Designing a nanobody against an ACT domain protein from Oscillibacter

An isoleucine on a helix lies at the heart of this site on an ACT domain-containing protein from Oscillibacter sp. Acidic residues share its helix, and a beta strand runs alongside.

Target sequence: MVQPFNNMRSGRIITFYSLLKDKPGVLSTVLSLFAASGANILTINQSIPTNGCAAVTISAETSDMTVALDEMVERIISEREIIKFEILAG

Starting nanobody: QVQLVESVGGLVQPGDSLRLSCAASGPIFSSYIIAWFRQVPGKEREFVSHILRSGTAQYADSVEGRFTISRDSAKRTVYLQMNTLAPEDTAAYYCAAVRLYRFHPGNPDYYESWGQGTLVTVSS

Predicted structure:
């Protein structure tokens, strides 16, 4: 049973797009930062790596985070293997 | 939308130092990443450095070790300390801002706000 992902609800479920260097441990580091911030990951979709980079789309429930969204994002983009990181607009 | 104003640049000799500042006005300064780009006439804008609100910085390979970016949140100002300047550093220097949630530091098309630019000339 799959419920539609409703990102039209204000501020609770957010979709993040990232472009990561294709190196061991990069994705797991990003996911650990989501978890440490209290974000509840709902989906992870990773492309096949191309030119040493992989695109990863993450959707997370953010309403119960223990860290402000800005703080989580800043922790993630401080990692040097993160080439691009953005919140997707609907 | 944040507005950015660079300090006056200058004419210096090789080996000299120069410090640029970028003053930000407008709402939500703390939500922006501030960067420096430079442009030689006839060429594309080139990433120089950026700084996060935490103070974490990245540098282009061509300037790492010589340039230092810093941030004073109370004054809403970002600085670029340029040491050991060489003729290759001659360019118009621009500060730029992008929201934290659109991180792509080397791509000028992601930056939504730009200063007017200031000329730095390094000659013998």

Numbering is sequential along each chain, without an antibody numbering scheme. All structures and outcomes here are computed, and none has been checked by experiment.

The nanobody's CDR2 loop meets the target helix around E74, I77 and S78, while CDR3 spans that helix and the strand from I83 to I87. Every replacement is in the nanobody, and each trial is made on, and compared with, the best design so far.

What do L100R and F103M do together in CDR3? L100 rests on the target's D70, V73 and I77, while F103 touches I77, I82, K84 and F85 and makes a backbone hydrogen bond with F85. The variant ranks far lower. It has no reliable modelled pose, so neither replacement can be singled out.

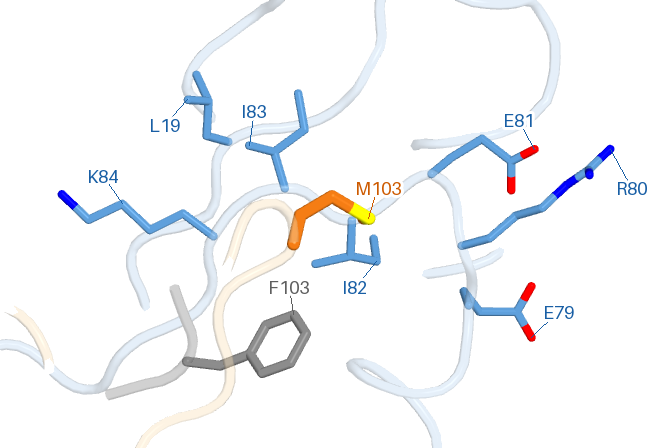
F103M, overlaid on the earlier pose near target I82, I83 and K84, with the old side chain gray, the new one orange and target residues blue. In every panel, a dashed line is a polar contact in that particular model; the text counts only contacts that most of the models share.

How do L52R, T56E and F103V fare? L52 lies against the target's E74, I77 and S78, T56 grazes S78, and F103 bridges helix and strand. Computed binding goes down sharply, and the complex cannot be placed with confidence. Lost hydrophobic contact around I77 is one possible cause.

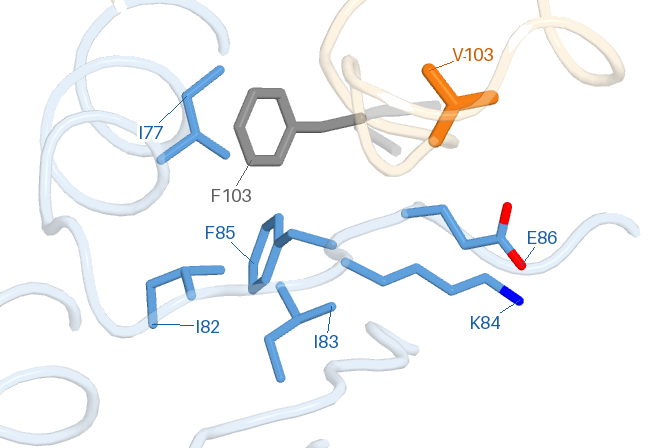
F103V, overlaid on the earlier pose near target I77, K84 and F85.

What about R53G, R102M and F103L? R53 forms salt bridges with the target's D70, E71 and E74, R102 forms one with E86, and F103 covers I77. This is expected to be a much weaker binder, with no dependable pose. Charge pairing and an aromatic ring vanish together, and either loss could matter.

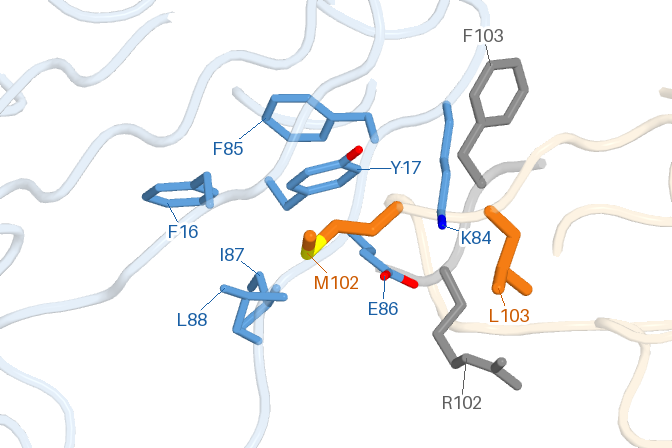
F103L and R102M, overlaid on the earlier pose near target K84, F85 and E86.

Where do L52D, L100I and F103A lead? All the original side chains touch the target's I77. The design ranks far lower, and its position on the target is uncertain. Alanine removes most of a side chain and aspartate brings negative charge toward E74, but their effects cannot be separated.

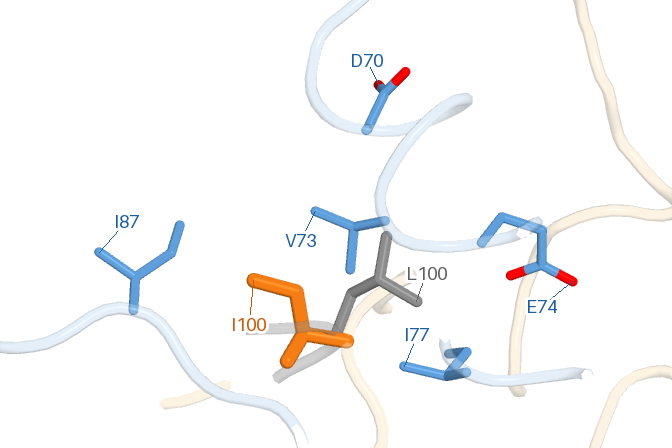
L100I beside target D70, V73 and I77.

What happens with Y101F alone? Y101 contacts the target's L69, D70, V73 and I87, hydrogen bonds to D70 and pairs its backbone with I87. Computed binding goes up, and this becomes the best design so far. Phenylalanine keeps the packing and backbone bond but loses the hydrogen bond to D70. That bond appears dispensable, though the contacts do not explain the gain.

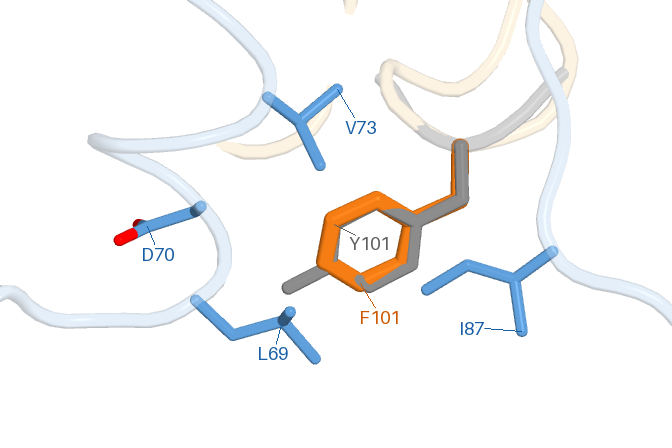
Y101F among target L69, D70, V73 and I87.

How does CDR2 respond to R53K and T56Y? R53 now forms salt bridges with the target's D70 and E74, and T56 only brushes S78. The pair ranks far lower. Y56 leans on S78, while K53 keeps just the backbone hydrogen bond to E74. Arginine's longer, broader charged group may suit these acids better, although the bulky tyrosine could also be responsible.

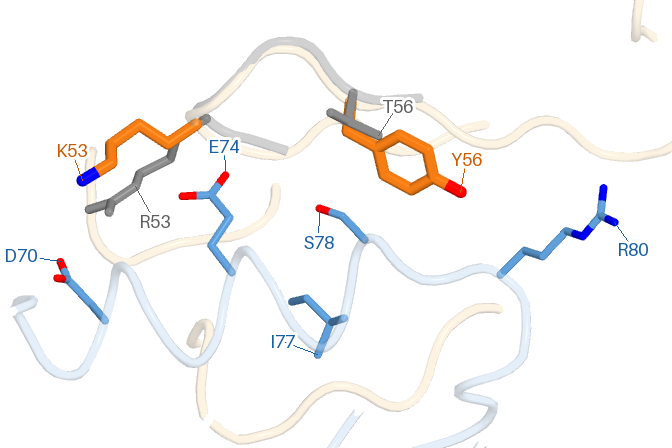
R53K and T56Y near target D70, E74 and S78.

What comes of L100I with F101Y, which restores the tyrosine? L100 now touches the target's D70, V73 and E74, and F101 sits against L69, D70, V73 and I87. The result is expected to be a stronger binder, and both replacements carry forward. I100 reaches I77, and Y101 regains its hydrogen bond to D70. This design differs from the start only by L100I and outranks it, suggesting that isoleucine's branched shape fits the helix surface better than leucine's.

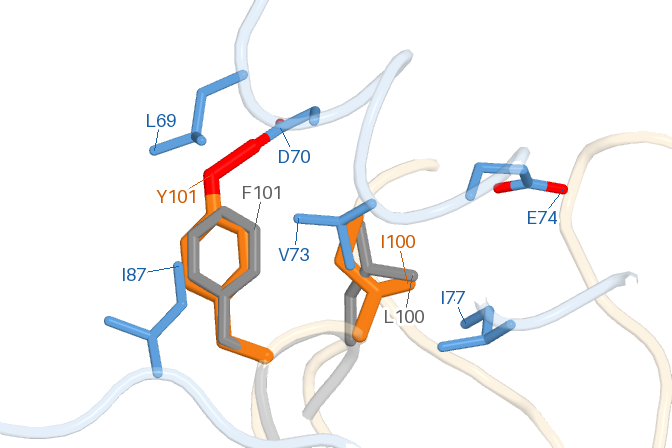
F101Y and L100I beside target D70, V73, I77 and I87.

What follows from T56S, H104F and P105K? T56 rests on the target's S78, H104 touches K84 and hydrogen bonds to E86, and P105 hardly reaches I83. The variant ranks higher and becomes the best design so far. S56 hydrogen bonds to S78, F104 lies over I83 and K84, and K105 touches I83 and makes a backbone hydrogen bond with it. Unlike proline, lysine has a backbone NH to donate, which may help extend the pairing along the strand, though the credit cannot be divided. Elsewhere, the nanobody's Q58 bonds to the I77 backbone and its E64 pairs with R80, while R102 loses its salt bridge to E86.

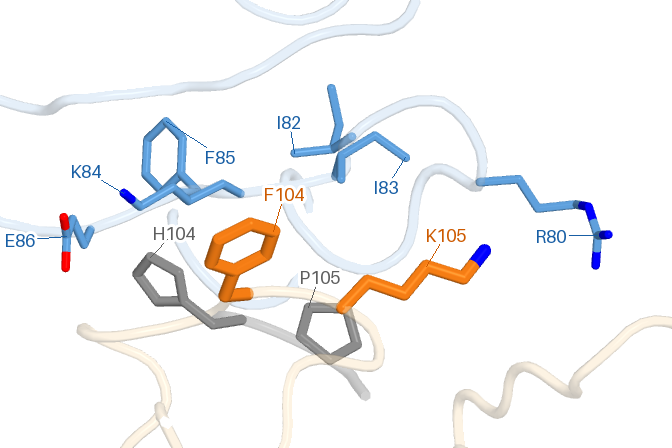
H104F and P105K along target I83, K84 and E86.

What is the effect of S54W, F103W and K105H? S54 hydrogen bonds to the target's E74, F103 contacts I77, I83, K84 and F85, and K105 pairs with I83. Computed binding drops steeply. The backbone bonds survive, but W54 loses serine's side-chain bond to E74, and W103 contacts I82 instead of packing against F85. Either tryptophan may be too bulky for its place.

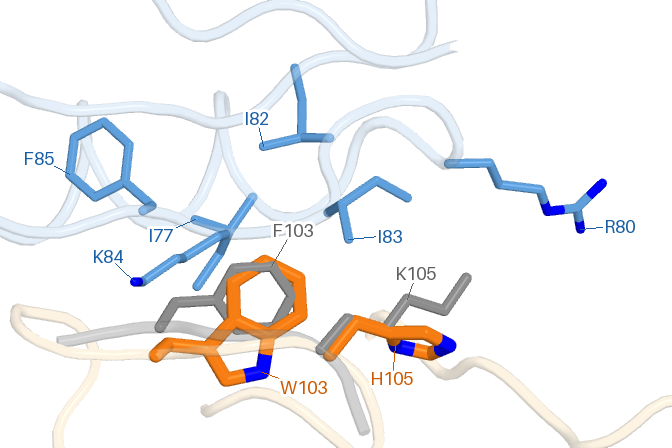
F103W and K105H near target I77, I82, I83 and F85.

How does Y101R compare? Y101 lies against the target's L69, D70, V73 and I87, its backbone paired with I87. The ranking is about the same, so tyrosine stays. R101 keeps the backbone bond, gives up V73 and forms a salt bridge with D70. The new charge pair may offset the lost packing.

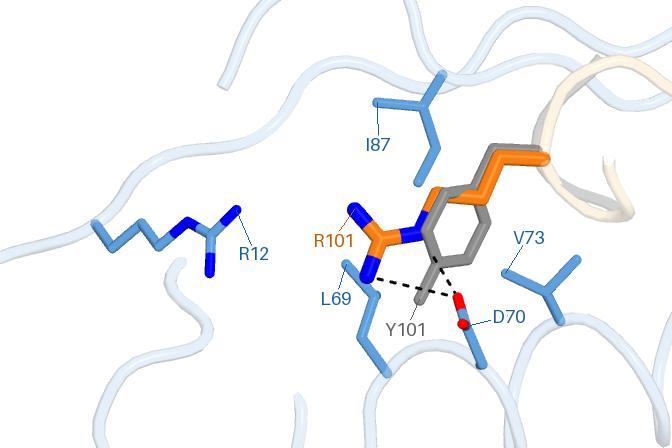
Y101R near target L69, D70 and I87.

What does S31R do in CDR1? S31 sits at the rim, scarcely in contact with the target's D70 and E74. Computed binding is essentially unchanged, and serine stays. R31 forms a salt bridge with D70, while the nanobody's S54 loses a hydrogen bond to E74. An exposed charge pair probably earns little because water competes for both partners.

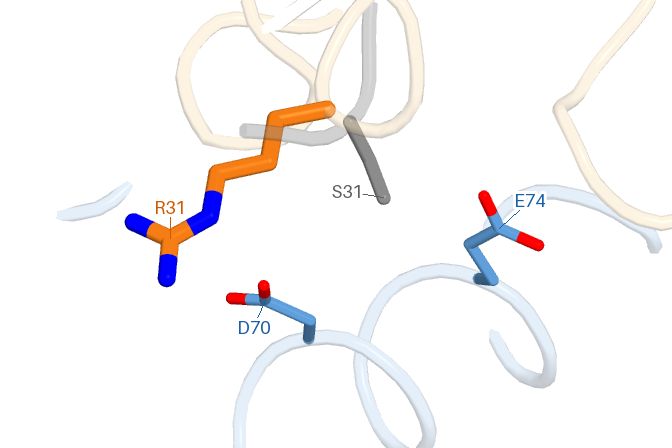
S31R beside target D70 and E74.

And I33V, Y101L and F103Y together? I33 touches the target's I77, Y101 covers L69, D70, V73 and I87, and F103 spans helix and strand. The variant ranks about level and is not kept. V33 draws back from I77 and L101 loses L69, but Y103 retains all of phenylalanine's contacts. A six-membered ring seems to fit at 103 with or without a hydroxyl.

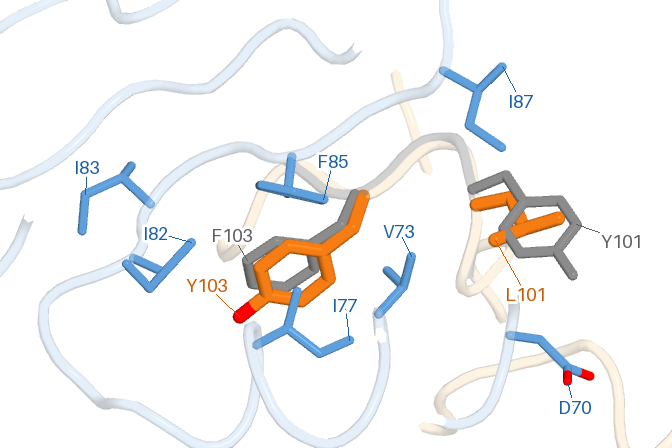
Y101L and F103Y among target V73, I77, F85 and I87.

What changes with I33V and I100R? Both isoleucines touch the target's I77, and I100 also meets D70, V73 and E74. Predicted binding holds roughly steady, so the isoleucines remain. Both new residues retreat from I77, but R100 still lies along the helix and adds a salt bridge to E74, perhaps in compensation. Arginine's tolerance here hints that F103M hurt the first trial, although the surrounding design has changed.

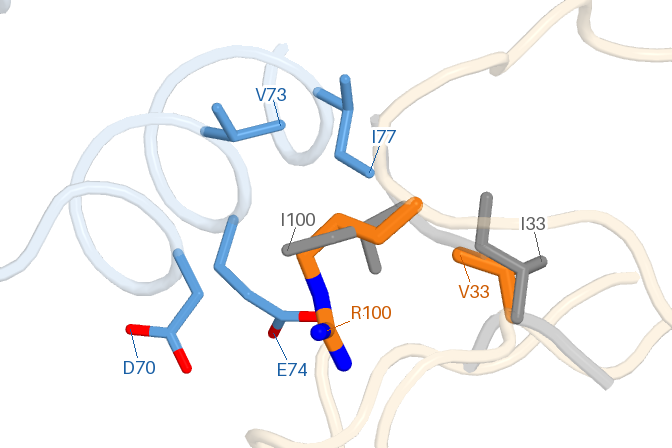
I100R and I33V near target V73, E74 and I77.

What about S56N by itself? S56 hydrogen bonds to the target's S78. The ranking barely moves, and serine stays. N56 touches S78 without that bond, which suggests the bond contributes little.

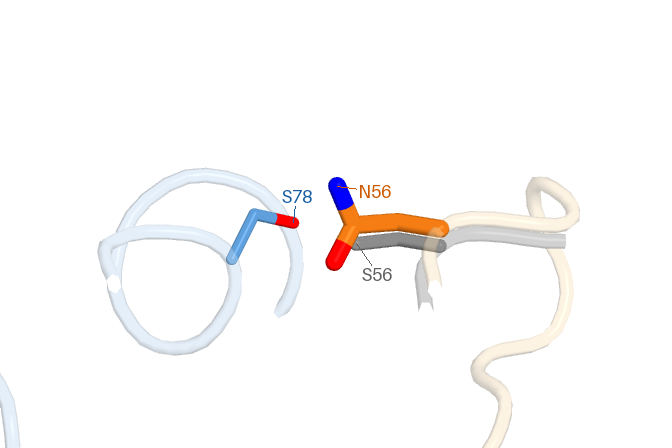
S56N beside target S78.

What does F103L do alone? F103 contacts the target's I77, I83, K84 and F85, with a backbone bond to F85. This variant is expected to be a weaker binder. L103 keeps I77 and the backbone bond but no longer packs against the strand. Leucine is hydrophobic too, so the ring's reach and flat shape are probably what is missed.

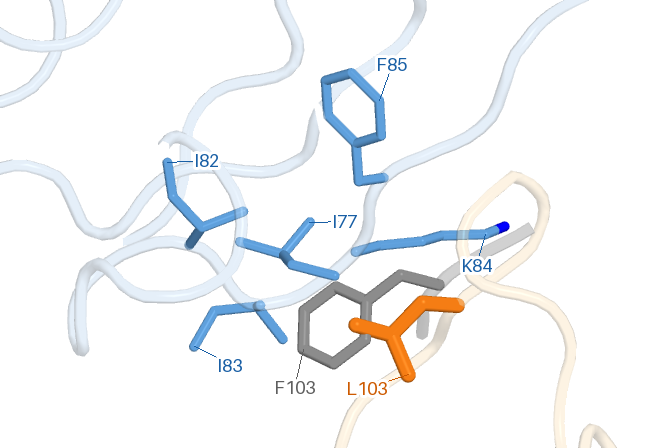
F103L near target I77, I83, K84 and F85.

How do Q58E and F103Q fare? Q58 hydrogen bonds to the target's I77 backbone and touches R80, while F103 links I77 to the strand. Computed binding goes far down. E58 still touches R80 but loses the hydrogen bond, plausibly because a carboxylate cannot donate to a backbone carbonyl. Q103 keeps only I77 and the F85 backbone bond, and puts a polar group on a hydrophobic patch. Both may contribute.

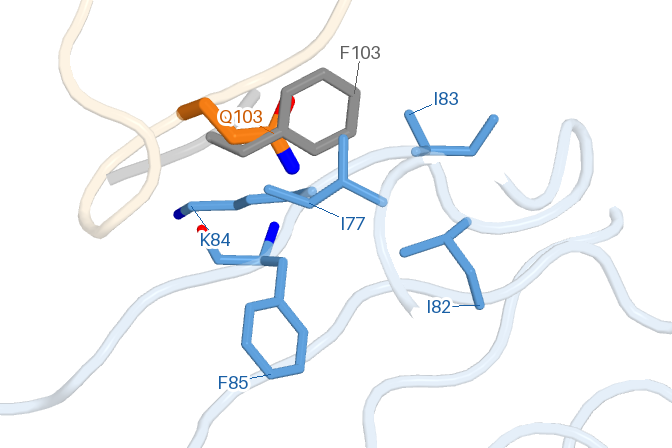
F103Q near target I77, I83, K84 and F85.

The best design overall carries T56S, L100I, H104F and P105K. It ranks far higher than the start, and its interface is predicted with confidence.

Final nanobody: QVQLVESVGGLVQPGDSLRLSCAASGPIFSSYIIAWFRQVPGKEREFVSHILRSGSAQYADSVEGRFTISRDSAKRTVYLQMNTLAPEDTAAYYCAAVRIYRFFKGNPDYYESWGQGTLVTVSS

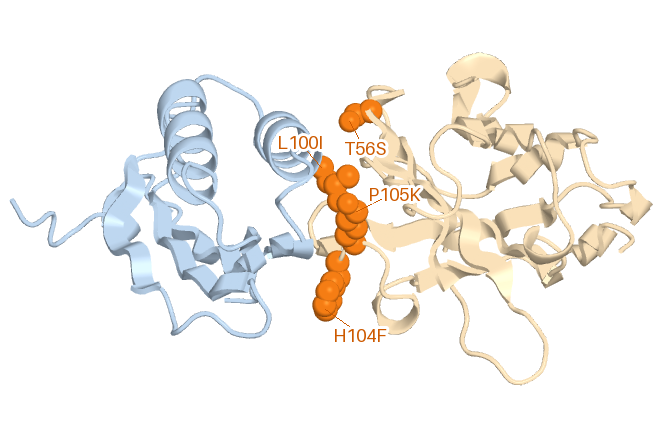
The final complex, with the target pale blue, the nanobody pale orange and the side chains that differ from the start as orange spheres.

What does this target want from a binder? The predictions favor hydrophobic cover for its V73 and I77, together with backbone pairing to I83, F85 and I87 from nanobody positions 105, 103 and 101. Position 103 looks the most demanding: phenylalanine suits it, tyrosine appears tolerated, leucine ranks lower, and every other residue tried there comes in a variant ranking far lower. Isoleucine is preferred to leucine at 100, while 101 accepts aromatic residues, arginine and apparently leucine. F104 and K105 are favored as a group with S56.

In CDR2, the predictions support keeping L52 against I77, R53 facing the acidic helix, a small S54 beside E74 and Q58 at the I77 backbone, though these were only changed in combinations. They argue against losing the ring at 103, crowding the interface with tryptophans, or counting on extra salt bridges to D70 and E74, which bring no net computed gain.